Editing a minibinder against a helix-turn-helix transcriptional regulator

The binder covered a broad, mostly helical surface of a helix-turn-helix transcriptional regulator from Lactobacillales, where hydrophobic patches lay among charged side chains and exposed loop backbone. All structures and binding outcomes here were predicted by computer, and none was measured.

Target sequence: MYKYLTEVNFEKNSLEYKNILVKLGKNIKHHRIEQDYSLTDVSVMTDISTSYLSKLENGKAPKPSVYTFLKICIAIKMEPRLLFNKVNLFLL

Starting sequence of the 90-residue binder: MKSEKEEILEEEIKLFEERPDVKNLYENGMSLEEFKKVAEKNGLSLKEGKELLKVFREALKSPKFKEMVPEELKEYYENQLKTIDKILNQ

Every edit was made in the binder, and each design was built on and compared with the best design so far.

The first design carried R19F, replacing a loop arginine that formed a salt bridge with target D47. Predicted affinity was higher. F19 lay against target S51 and Y52, and binder V22 also reached Y52, suggesting that nonpolar contact here was worth more than the ion pair. The edit was kept.

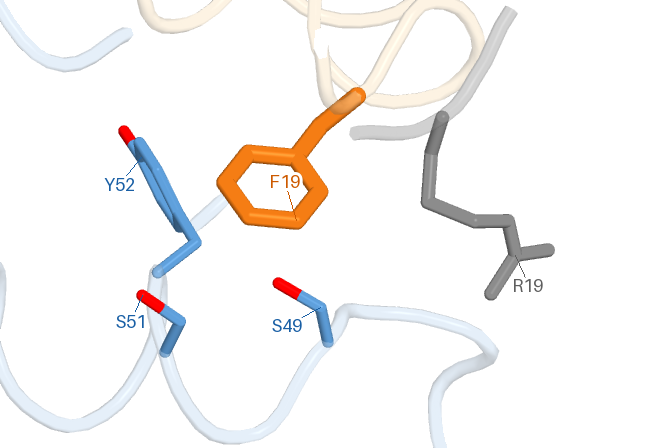
R19F near target S49, S51 and Y52, with the old side chain gray, the new one orange and target residues blue. Each close-up shows one of several predicted models, with close polar atoms joined by dashes; a bond that most other predictions lack is treated as absent in the text.

F19A was then combined with N42I. The phenylalanine had rested on target S51 and Y52, while N42, in helix 3, touched target I74 and A75 and made a backbone hydrogen bond to K77. The pair produced a large predicted loss. A19 had no lasting contact and I42 retained only target I74, so either edit could have been responsible.

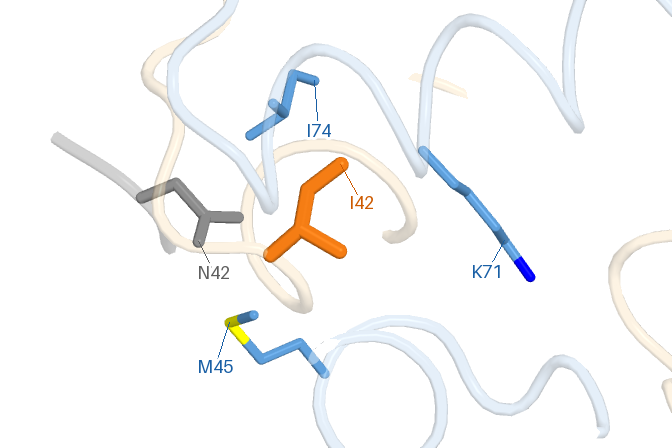
N42I near target M45, K71 and I74.

Q80D altered a helix 6 glutamine that touched target S65 and Y67 and hydrogen-bonded to the backbone of V66. By the model, this design was far less likely to bind. D80 only grazed those residues, probably because aspartate is shorter and has no side-chain amide to donate a hydrogen bond.

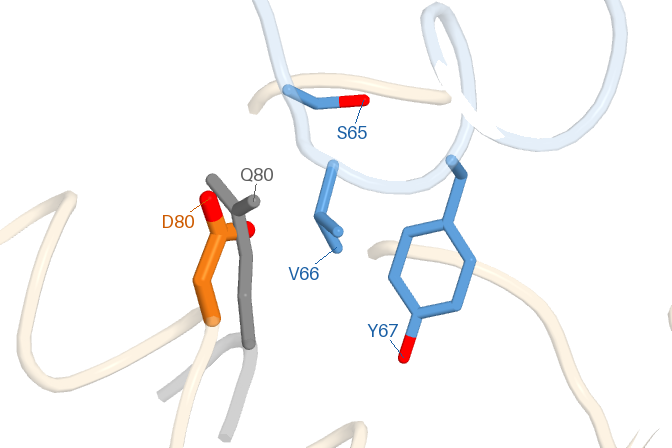
Q80D beside target S65, V66 and Y67.

In helix 4, F56N replaced a ring surrounded by target V66, F69, L70, P80, L83 and F84. The predicted effect was strongly negative, and the model could not place the binder reliably. A small polar residue would presumably leave this hydrophobic pocket unfilled.

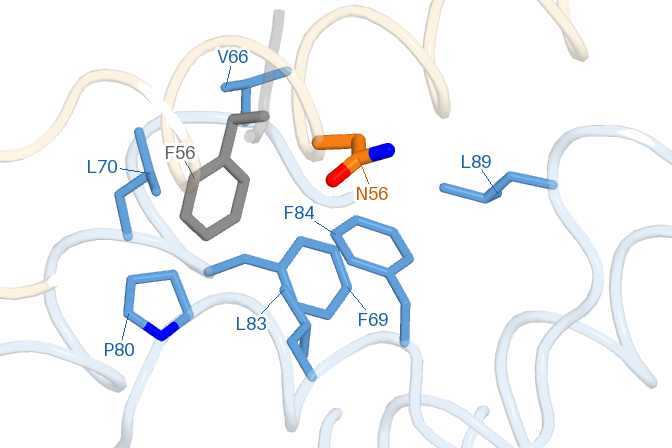
F56N among target V66, F69, L70, P80, L83, F84 and L89.

On the same helix, L53F enlarged a residue in contact with target L70. The design underperformed badly in silico, and its binding arrangement was uncertain. Both side chains are hydrophobic, so crowding by the ring is plausible, though no contacts were available to confirm it.

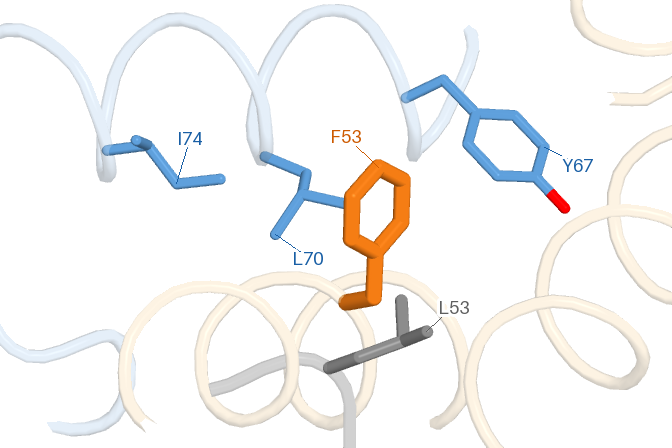
L53F on the earlier design's pose, near target Y67, L70 and I74.

E12K reversed the charge of a helix 1 glutamate that lay against target K63 and formed a salt bridge with it. Predicted affinity fell sharply. K12 held no stable contact, consistent with losing the ion pair and bringing two positive charges together.

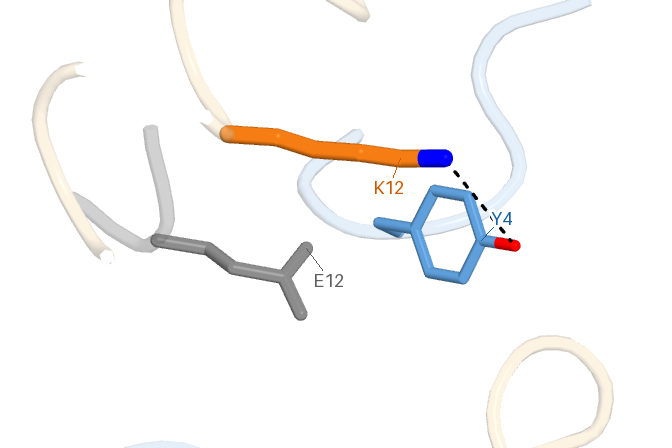
E12K, with target Y4 drawn.

Another design paired F19R with Q80S, exchanging the ring on target S51 and Y52 and the amide bonded to the target V66 backbone. A large predicted loss followed, with no dependable model of the complex. Arginine had already been the poorer residue at position 19, so the share due to serine was unknown.

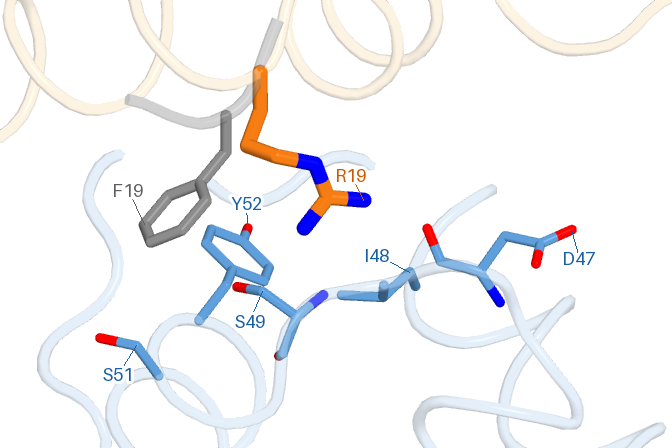
F19R on the earlier design's pose, near target D47, I48, S49, S51 and Y52.

Near the binder's N terminus, S3T accompanied E4L. S3 had no regular contact, while E4, in helix 1, hydrogen-bonded to target S14 and formed a salt bridge with K18. The result was a predicted gain. L4 settled against target F10, and T3 remained off the interface. The new hydrophobic contact was a likely explanation, although neither edit was tested alone. Both were carried forward.

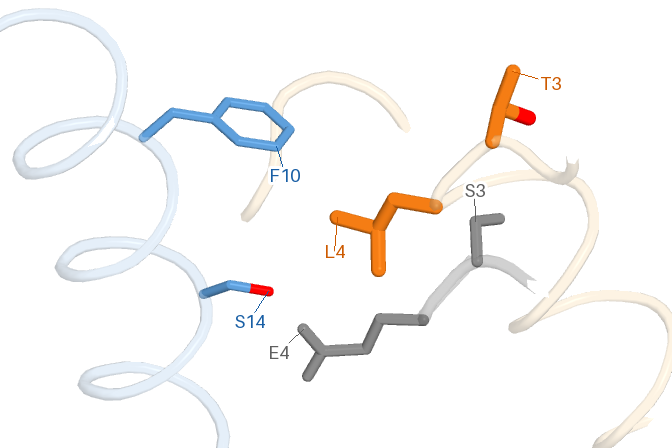
E4L and S3T near target F10 and S14.

On this new background, F19R was tested alone, removing a ring that now touched target S51, Y52 and K55. Predicted affinity was much lower. R19 did not recover its original salt bridge, and binder V22 lost target Y52, supporting the idea that the ring organized this patch.

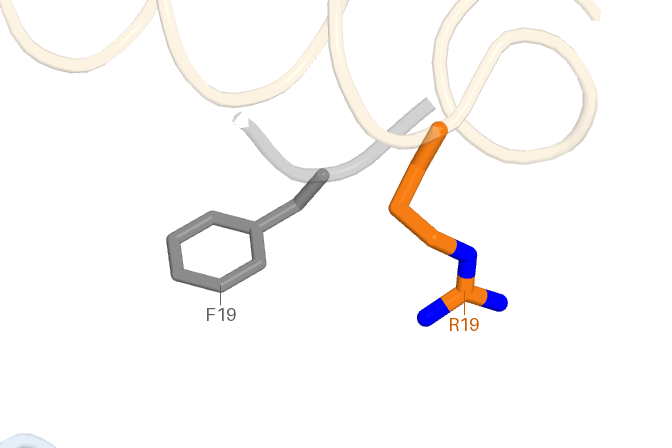
F19R, with no target residue close enough to be drawn.

Q80D was also tried on this background, where the glutamine touched target S65 and V66 and bonded to the V66 backbone. The design fell far short of the best design so far in silico. D80 still touched V66 but made no hydrogen bond, again pointing to the reach and donor group of glutamine.

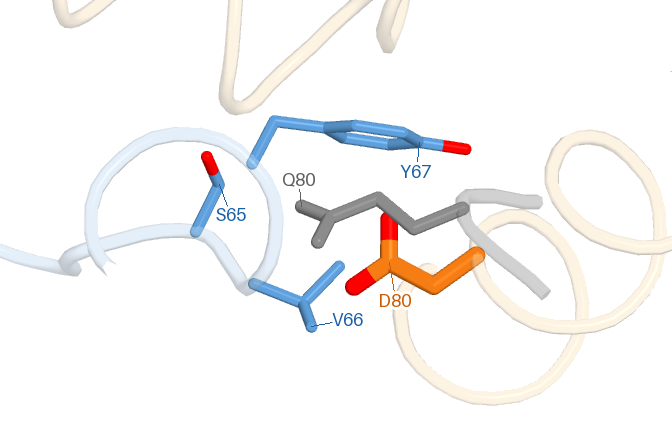
Q80D near target S65, V66 and Y67.

The same Q80D edit was next joined by L25E. In helix 2, L25 had touched target K71 and made a backbone hydrogen bond to target S65. The predicted effect was large and negative. E25 formed a salt bridge with target K71, bonded to S65 and T68 and touched Y67, while D80 hardly reached the target. These new polar contacts did not make up for Q80D, and the effect of L25E alone remained unknown.

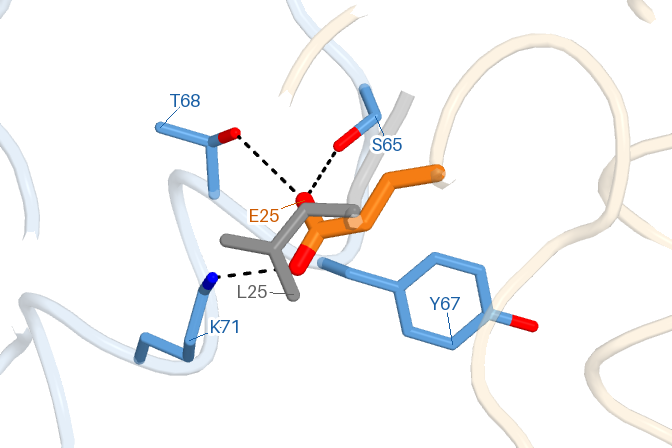
L25E beside target S65, Y67, T68 and K71.

E12L with F19R replaced both the glutamate paired with target K63 and the ring on target S51, Y52 and K55. The model rated this design much less likely to bind. Neither new side chain kept a persistent contact, and binder Y26 lost its hydrogen bond to target Y52. F19R alone had been costly, so the role of E12L could not be separated here.

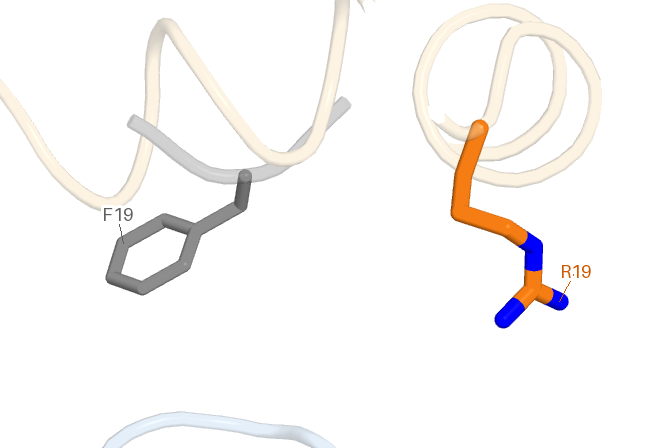
F19R, shown without target residues because none lies close enough.

E12L was then combined with L46K, changing the partner of target K63 and a helix 4 leucine with no consistent target contact. Predicted affinity dropped steeply, and the binder's position was unresolved. Removing the salt bridge could account for this, but an effect of K46 on the binder's fold could not be excluded.

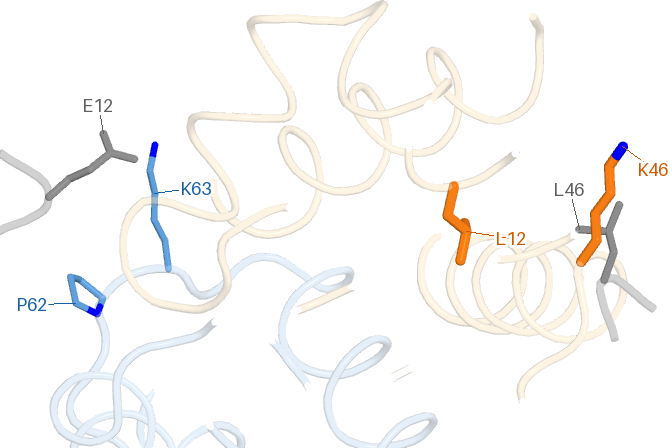
E12L and L46K on the earlier design's pose, with target P62 and K63.

V55I and Y76S were introduced together. In helix 4, V55 touched target P80, R81 and F84; in helix 6, Y76 lay along target K63 and hydrogen-bonded to the backbone of K63 and S65. The design showed a large predicted loss. I55 kept target P80 and R81 but lost F84, and S76 no longer engaged the target. Losing the tyrosine's bonds seemed the likelier cause, but the edits were not separated.

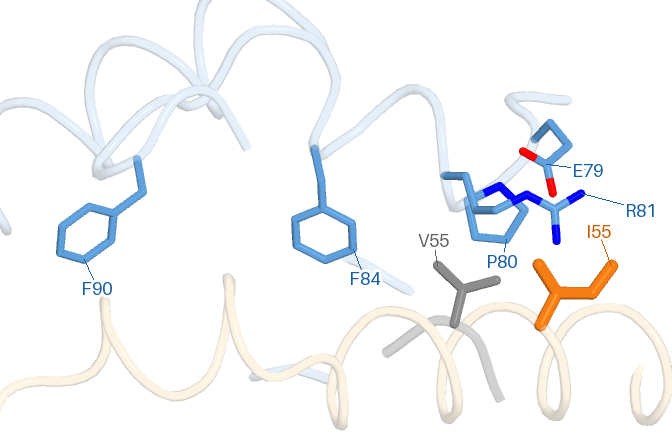
V55I near target E79, P80, R81, F84 and F90.

E12L by itself replaced the glutamate bridging to target K63 with an uncharged side chain. It underperformed by a wide margin in silico and gave no trustworthy placement. Since both leucine and lysine fared poorly, the negative charge was probably what mattered.

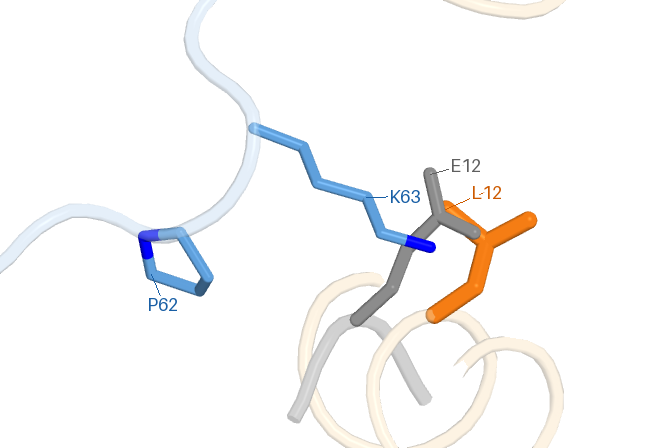
E12L beside target P62 and K63.

Y26F removed the hydroxyl from a helix 2 tyrosine that touched target Y52, K63 and P64 and hydrogen-bonded to Y52 and the P62 backbone. Predicted affinity was lower, though the drop was not a large one. F26 retained only target K63, suggesting that the hydroxyl's bonds had also held the ring in position.

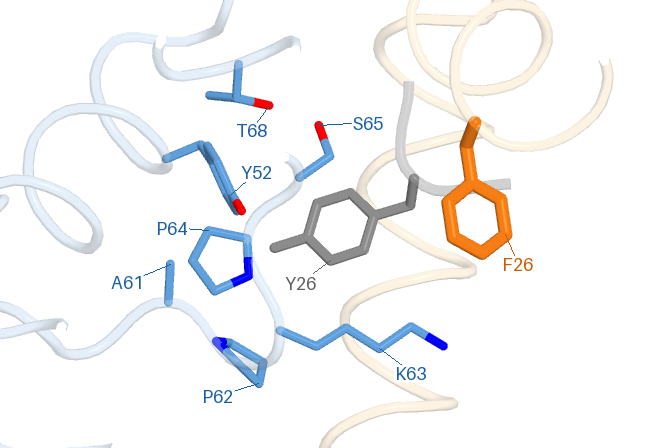
Y26F among target Y52, A61, P62, K63, P64, S65 and T68.

L60R and Q80Y changed two residues that met target V66: a helix 4 leucine touching it and the glutamine bonded to its backbone. The predicted effect was strongly negative, and the model found no reliable arrangement. A charge beside the valine or a bulky ring at position 80 could each have been the cause.

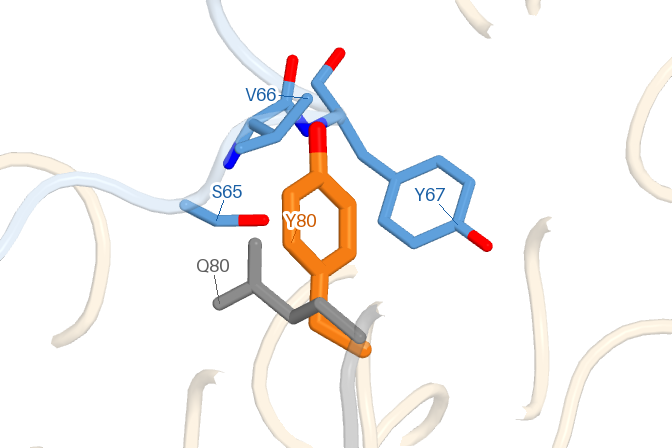
Q80Y on the earlier design's pose, near target S65, V66 and Y67.

V69H edited a loop valine that only brushed target Y17. By the model, binding became far less likely, and the binder could not be located with confidence. So slight a contact did not explain the result; the valine may have helped shape the binder's own loop.

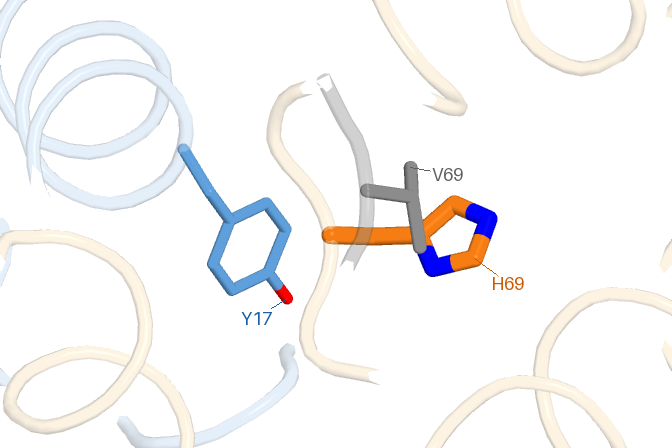
V69H on the earlier design's pose, beside target Y17.

The best design overall carried S3T, E4L and R19F. It far outperformed the starting design in silico, and its interface was predicted with confidence.

Final sequence: MKTLKEEILEEEIKLFEEFPDVKNLYENGMSLEEFKKVAEKNGLSLKEGKELLKVFREALKSPKFKEMVPEELKEYYENQLKTIDKILNQ

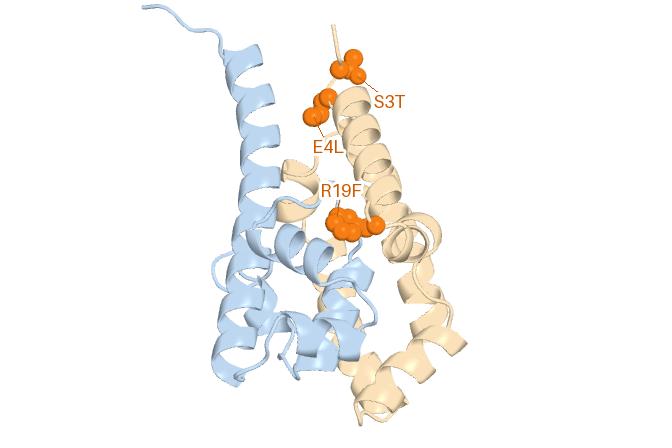
The final complex, with the target pale blue, the binder pale orange and side chains that differ from the start as orange spheres.

The predictions favor a binder that covers this target's nonpolar patches with well-fitted side chains: phenylalanine at 56 in the pocket around target F69, L70, L83 and F84, leucine at 53 against target L70, and phenylalanine at 19 on target Y52. Leucine at 4 beside target F10 also appears useful, though it was tested only with S3T. Around the target stretch from P62 to V66, they favor specific polar groups: an acid at binder position 12 for target K63, a tyrosine hydroxyl at 26, and glutamine at 80 for the target V66 backbone. Binder Y76 probably belongs with these, on evidence from a paired edit only. The predictions argue against a small polar residue at 56, extra bulk at 53, arginine at 19, a neutral or positive residue at 12, aspartate at 80 and histidine at 69.